Researcher: The target is 3-hydroxyacyl-ACP dehydratase from Corallincola: MELPTVSDVITSEASVTLQMTIDDALPYFKGHFPNAPILPGVALLNWAEHFAKQYFILNAVFKGVDNLKFQQVVKPCSLLNLSLSYNQEKQSVQFEYTSPEHKHASGRILFTS

The starting antibody Fv, numbered sequentially along each chain, is: VH: QVQLVQSGAEVKKPGSSVKVSCKASGGTIRGSLISWVRQAPGQGLEWMGWILVIHGVTNYAQKFQGRVIITADESSNTAYMELNSLKSEDTAVYYCAKFNKKKEGKEIRIRGSYIDIWGQGTMVTVSS VL: DIVLTQTPLSLPVSLGDQASISCRSSQSLLYRNLGNVLHWYLQKPGQSPKLLIYKASNRASGVPDRFSGSGSGTDFTLKISRVEAEDLGVYFCSQNIIFRPMTFGAGTKLELK

In silico complex, binder last:
């Protein structure tokens, strides 16, 4: 899995936001699609799971996703924010992808202990 | 301005462990991304890992994975680096270092690709 | 890991000389919305490293005008227009993307002839 470049980390009491740049050289744009390159929604989900496991839930096993929404497509060379909020009681991580002008995706990743 | 003050020099035997402290003053460690970098005598700089203190999240260099533990204690405003199973090639000065950050209301932005403040270094000597 | 190659490793000078130090990266350090993520540090004898130049060309606070950084992509240069005694020490280039391994050049020792 090719990961995005994270430029800044924005922390608050309840959440972390990873500011990232979406390089047009990422393999996800090859053949997806000619003349209209778009980041696949599965890449966004896979990245959210990766960072959620790395930052909040060390020994957790992926159980599923709920409330998954894909809105504005992500194009090459976008500035993209991934916000993550951990709920320990529910063993879940809420994620949201935004840019300055759009909301792109959101969901809740469920884990088992 | 934030200062990072490290614990004193240590002499250790092979197979033992060392835990180096890094106390911040002039600001809270809570919003900081603290990196650990070492320098063997006459050698260059080698990144070991970092901790994002507010969430306790760590990232380790592959070379040190399984031997290094980076932690932080907010009540004492101190970060720690523990290196286990010491070898003679671990003889080095160990630095803690802080990434540039900017407070924006209730949020702290850690800017993003450079260290702006270094501790004074802690010499760790590993010898039989 | 990204390899940074510094040349020369030793740079003997007289006070008042111009000095030039090269840093070459094994891959491009130019990121579209970040610029060049190449930084320079000075380590004076018996001291810890201190930030000199960030993002290829930006002087850190308190750094004199005689220091300048240039370059892009894979090739970077640090210049000192007139070396002073306080400039002696070891210069390191460094690259860092928060979620990837940070790496350093081997260092260039600036010393008196």
């Amino acid at each position: 899995m090719e990961l995005p470049t994270v430029s800044d980390v924005i922390t608050s009491e309840a959440s972390v936001t990873l500011q990232m740049t979406i390089d047009d050289a990422l393999p996800y744009f090859k053949g997806h699609f000619p003349n209209a390159p778009i980041l696949p929604g599965v890449a966004l989900l896979n990245w959210a799971e990766h960072f959620a496991k790395q930052y909040f839930i060390l020994n957790a096993v992926f159980k599923g996703v709920d409330n998954l929404k894909f809105q504005q497509v992500v194009k090459p060379c976008s500035l993209l924010n991934l916000s993550l909020s951990y709920n320990q009681e529910k063993q879940s991580v809420q994620f949201e992808y935004t840019s300055p002008e759009h909301k792109h995706a959101s969901g809740r990743i469920l884990f088992t202990s | 301005q934030v200062q990072l003050v490290q614990s004193g020099a240590e002499v250790k035997k092979p197979g033992s462990s060392v835990k180096v402290s890094c106390k911040a003053s002039g600001g809270t460690i809570r919003g900081s991304l603290i990196s650990w970098v070492r320098q063997a005598p006459g050698q260059g700089l080698e990144w070991m890992g970092w901790i994002l203190v507010i969430h306790g999240v760590t990232n380790y260099a592959q070379k040190f994975q399984g031997r290094v533990i980076i932690t932080a204690d907010e009540s004492s405003n101190t970060a720690y680096m523990e290196l286990n199973s010491l070898k003679s090639e671990d003889t080095a000065v160990y630095y803690c270092a802080k990434f540039n950050k900017k407070k924006e209301g209730k949020e702290i932005r850690i800017r993003g690709s450079y260290i702006d403040i270094w501790g004074q270094g802690t010499m760790v000597t590993v010898s039989s | 890991d990204i390899v940074l190659t510094q040349t020369p490793l030793s740079l003997p000078v007289s006070l008042g000389d111009q000095a030039s130090i090269s840093c070459r990266s094994s891959q491009s350090l130019l990121y579209r919305n970040l610029g060049n993520v190449l930084h320079w540090y000075l380590q004076k004898p018996g001291q810890s490293p201190k930030l000199l130049i960030y993002k290829a060309s930006n002087r850190a606070s308190g750094v004199p005008d005689r220091f300048s950084g240039s370059g892009s992509g894979t090739d970077f240069t640090l210049k000192i227009s007139r070396v002073e005694a306080e400039d002696l020490g070891v210069y390191f280039c460094s690259q860092n993307i928060i979620f990837r391994p940070m790496t350093f050049g081997a260092g260039t020792k600036l010393e008196l002839k």

Modeller: Every structure and effect on binding here is computed, not measured.

Researcher: The first trial is heavy Ile108 to Leu in CDR-H3, where the isoleucine's backbone hydrogen-bonds to that of target Thr11. Is this expected to enhance or reduce affinity?

Modeller: It is expected to reduce it. The leucine cannot be placed reliably, so contacts offer no explanation. Possibly it favors an extended backbone less than isoleucine does.

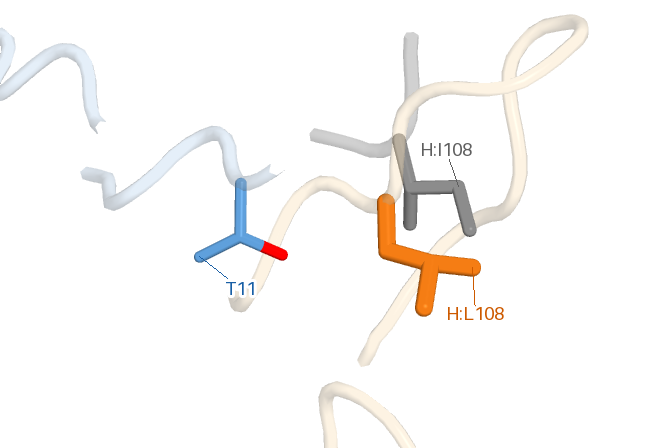
Heavy Ile108 to Leu beside target Thr11, with the old side chain gray, the new one orange and the target blue. Dashes in these pictures mark polar contacts in a single prediction; a bond that most other predictions lack is treated as absent in the text.

Researcher: Light Phe99 in CDR-L3 rests against target Val6, Val9, Leu18, Phe51 and Tyr55. Is Phe99 to Met enhancing, neutral or detrimental?

Modeller: Detrimental, by prediction. The methionine's position is uncertain, but a flexible chain may fill this hydrophobic patch less well than an aromatic ring.

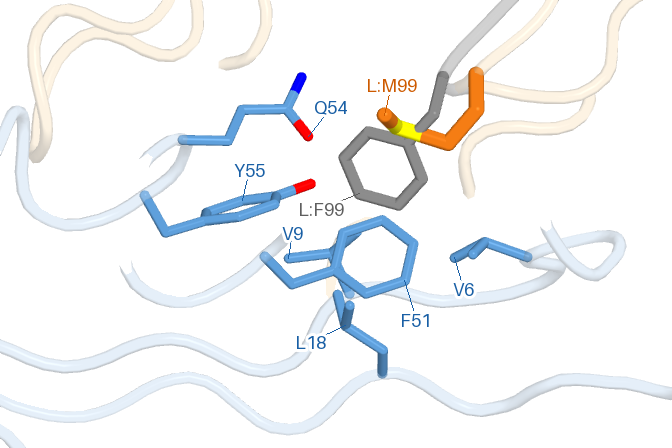
Light Phe99 to Met, with target Val6, Val9, Leu18, Phe51 and Tyr55.

Researcher: Its neighbor, light Ile98, contacts target Val9. With Ile98 to Leu, would binding get stronger?

Modeller: No, predicted binding stays about the same, so isoleucine remains. Leucine only grazes target Val6, Ser7 and Val9, while heavy Gly112 gains a backbone hydrogen bond to target Asp8. These changes may offset each other.

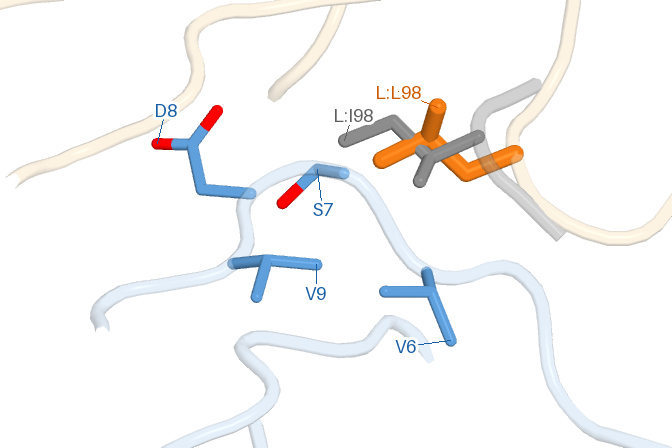
Light Ile98 to Leu, with target Val6, Ser7, Asp8 and Val9.

Researcher: Heavy Arg109 in CDR-H3 lies against target Asp8 and Ile10, forming a salt bridge with Asp8 and a hydrogen bond to Gln19. Is binding preserved with Arg109 to Gln?

Modeller: No, it is predicted to fall. The new contacts are uncertain, but neutral glutamine cannot form the salt bridge, a likely cost.

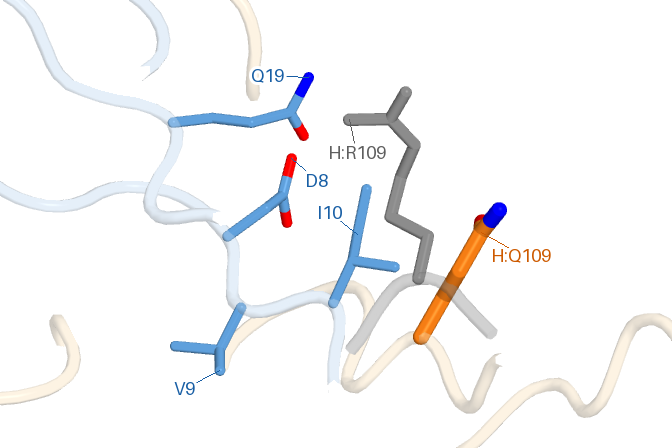
Heavy Arg109 to Gln, with target Asp8, Val9, Ile10 and Gln19.

Researcher: Back at light Phe99, in the hydrophobic patch around target Val6 and Phe51, is Phe99 to Tyr going to bind worse?

Modeller: No, it is predicted to bind far better, and becomes the best design so far. Tyrosine sits against target Val6, Phe51 and Gln54 and hydrogen-bonds to Gln54 and Tyr55. Heavy His55 also gains a hydrogen bond to target Thr11. The ring probably preserves much of the packing while the hydroxyl reaches polar partners on the target helix.

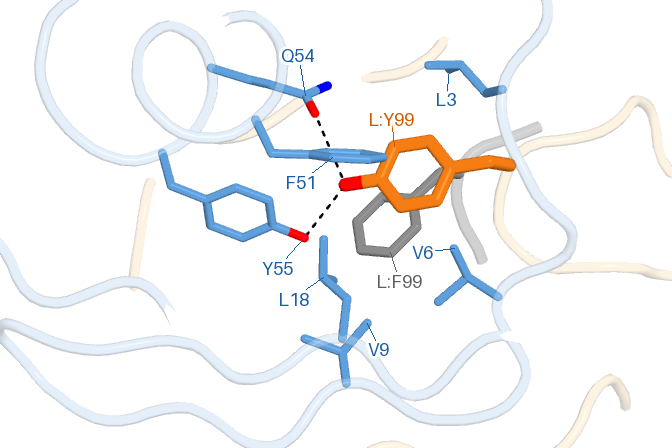
Light Phe99 to Tyr, with target Val6, Phe51, Gln54 and Tyr55 among the surrounding residues.

Researcher: With light Tyr99 carried forward, heavy Val57 in CDR-H2 contacts target Gln54 and Tyr55. Should Val57 to Pro enhance or reduce affinity?

Modeller: It is expected to enhance it, so proline joins the best design so far. It touches the same residues. Heavy Thr58 gains a backbone hydrogen bond to target Gln54, and heavy His55 trades its bond to target Thr11 for packing against Glu13. Proline may hold the loop in a shape that suits the helix.

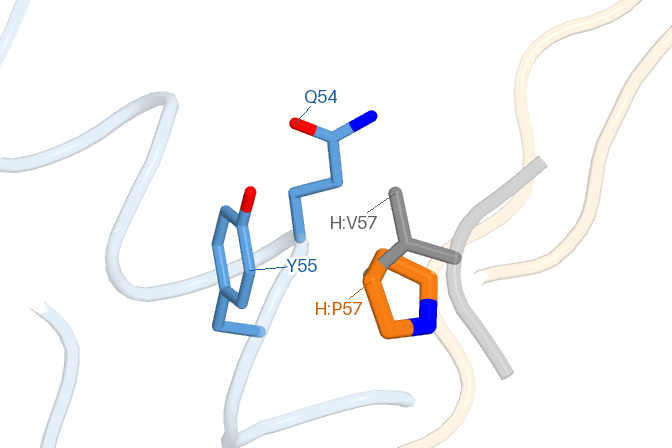
Heavy Val57 to Pro, with target Gln54 and Tyr55.

Researcher: Heavy Gly112 in CDR-H3 now shares a backbone hydrogen bond with target Ser7. How would you classify Gly112 to Pro?

Modeller: As detrimental to predicted affinity. Proline only brushes Ser7. Light-chain contacts shift, and the new contacts of heavy His55 and Thr58 disappear. Its ring, which also removes the backbone NH, may not fit where glycine does.

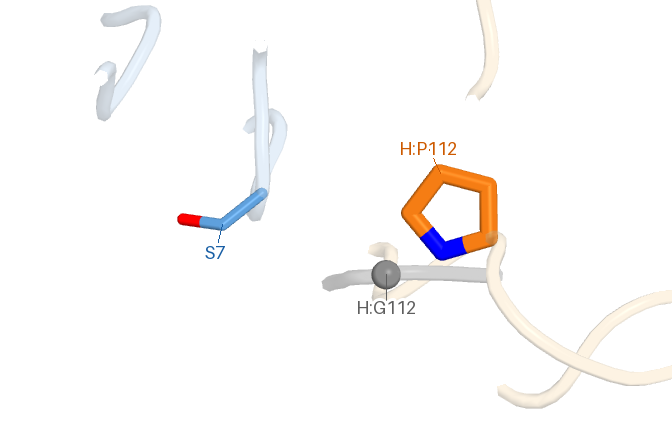
Heavy Gly112 to Pro near target Ser7, with the old binder overlaid on the new pose.

Researcher: Heavy Lys106 in CDR-H3 only skims target Thr11 and Ser12. Would Lys106 to Asp strengthen binding?

Modeller: No, modelled binding is about the same, and lysine stays. Aspartate makes equally faint contact with those residues, which probably explains why reversing the charge matters little.

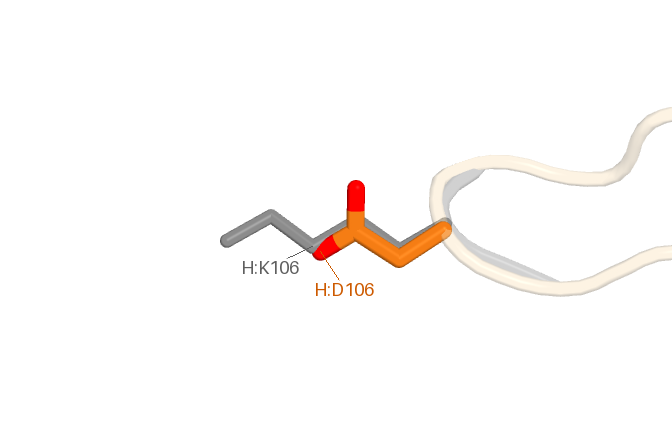
Heavy Lys106 to Asp, with no target residue close enough to draw.

Researcher: Heavy Ile108 still pairs with the backbone of target Thr11. Is binding preserved with Ile108 to Ala?

Modeller: No, it is predicted to weaken. The hydrogen bond survives, so contacts don't explain the loss. Alanine may be less inclined to hold a strand shape.

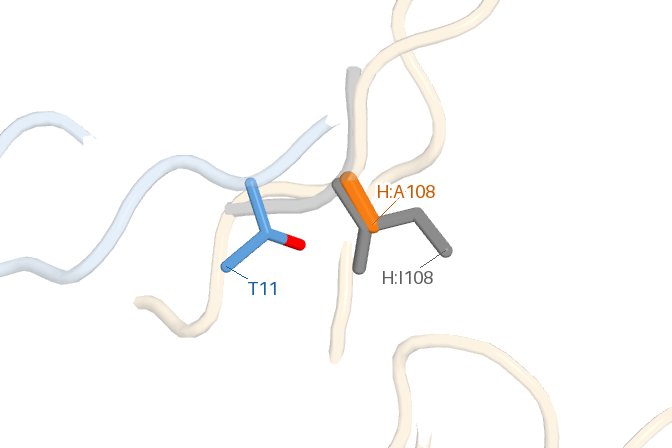
Heavy Ile108 to Ala, with target Thr11.

Researcher: Heavy Arg111 in CDR-H3 leans on target Asp8 and forms a salt bridge with it. Will the Arg111 to Gly variant bind worse?

Modeller: Yes, worse in the prediction. Glycine offers Asp8 only a backbone hydrogen bond, heavy Gly112 loses its pairing with target Ser7, and light-chain contacts rearrange. Lost charge and a looser loop could both contribute.

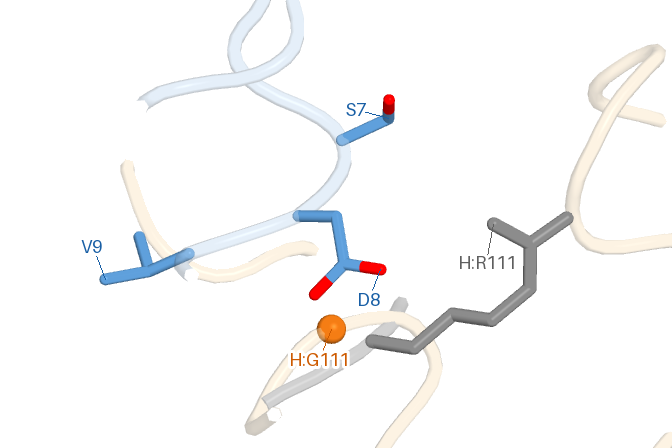
Heavy Arg111 to Gly, with target Ser7, Asp8 and Val9.

Researcher: Returning to the backbone partner of target Thr11, is heavy Ile108 to Tyr expected to enhance or reduce affinity?

Modeller: It is expected to do neither, so the mutation is not kept. The backbone bond persists. Tyrosine and isoleucine both favor strands more than leucine or alanine, which could explain the pattern here.

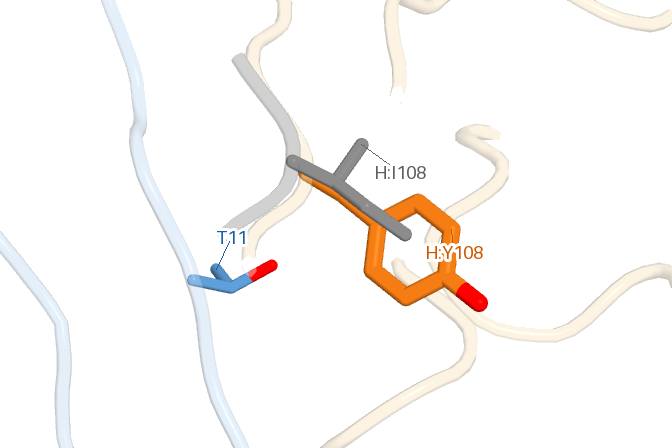
Heavy Ile108 to Tyr, with target Thr11.

Researcher: Take heavy Gly112 to Met, where glycine pairs with target Ser7. Is that enhancing, neutral or detrimental?

Modeller: Strongly detrimental, as computed. Methionine keeps the backbone bond and adds packing against Ser7, while light Ile98 loses contact with target Val9. That hardly explains so large a drop. As with proline, the loop may need glycine's small size or backbone freedom.

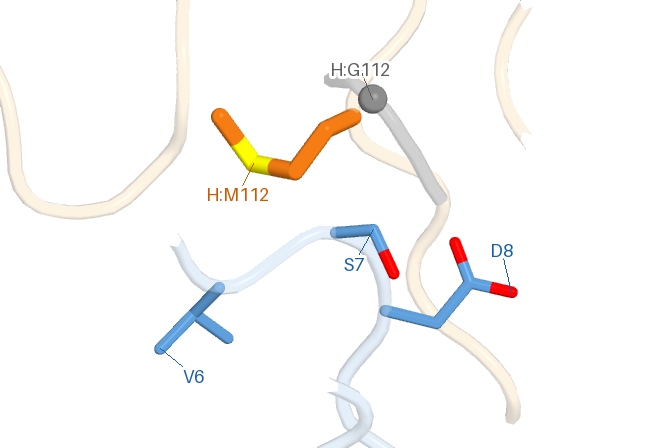
Heavy Gly112 to Met, with target Val6, Ser7 and Asp8.

Researcher: Heavy Ile110 in CDR-H3 bonds backbone to backbone with target Val9. If the binder carried Ile110 to Leu, would binding get stronger?

Modeller: No, it is predicted to weaken instead. Leucine keeps the bond and presses against Val9, but heavy Thr58 and Gly112 lose their hydrogen bonds to the target, and light Tyr31 leaves target Thr5. The altered branching may nudge the surrounding interface out of place.

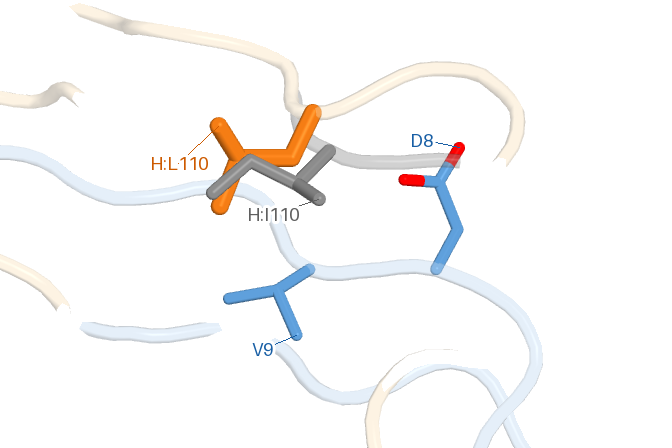
Heavy Ile110 to Leu, with target Asp8 and Val9.

Researcher: Light Arg100 in CDR-L3 hydrogen-bonds to target Thr5 and forms a salt bridge with Asp23. Does Arg100 to Ser preserve binding?

Modeller: No, computed binding is reduced. Serine makes no lasting contact with the target, probably because it is too short and lacks the positive charge.

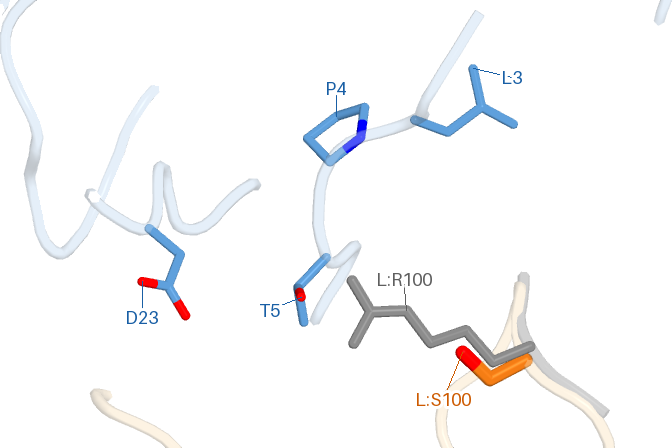
Light Arg100 to Ser, with target Leu3, Pro4, Thr5 and Asp23.

Researcher: Which design is best overall?

Modeller: The one combining light Phe99 to Tyr and heavy Val57 to Pro, predicted to bind far better than the start, with a confidently modelled interface: VH: QVQLVQSGAEVKKPGSSVKVSCKASGGTIRGSLISWVRQAPGQGLEWMGWILVIHGPTNYAQKFQGRVIITADESSNTAYMELNSLKSEDTAVYYCAKFNKKKEGKEIRIRGSYIDIWGQGTMVTVSS VL: DIVLTQTPLSLPVSLGDQASISCRSSQSLLYRNLGNVLHWYLQKPGQSPKLLIYKASNRASGVPDRFSGSGSGTDFTLKISRVEAEDLGVYFCSQNIIYRPMTFGAGTKLELK

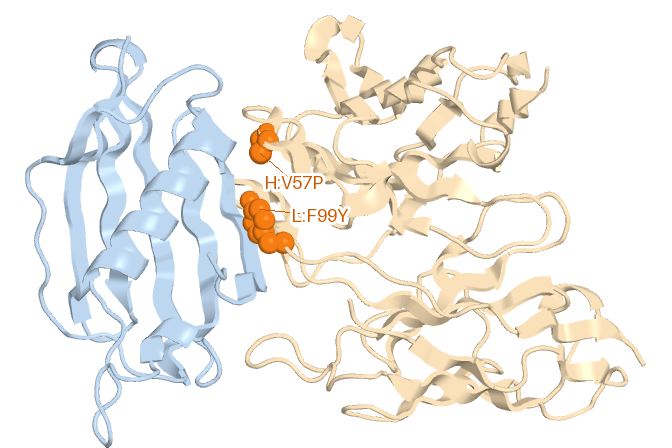
The final complex, with the target pale blue, the binder pale orange and the mutated side chains as orange spheres.

Researcher: What does this target want from a binder?

Modeller: The predictions favor a CDR-H3 running alongside the target strand, with heavy positions 108, 110 and 112 pairing with the backbones of target Thr11, Val9 and Ser7. They prefer strand-friendly isoleucine or tyrosine at 108, isoleucine at 110 and glycine at 112.

They also favor long, positive side chains at the target's aspartates: heavy Arg109 and Arg111 for Asp8, and light Arg100 for Asp23. At the helix bearing target Gln54 and Tyr55, they reward an aromatic ring with a hydroxyl at light 99 and proline at heavy 57.

Heavy 106 and light 98 tolerate the mutations tried. The predictions argue against removing those arginines or the light 99 ring, replacing heavy Gly112, or assuming that leucine can stand in for isoleucine along the paired strand.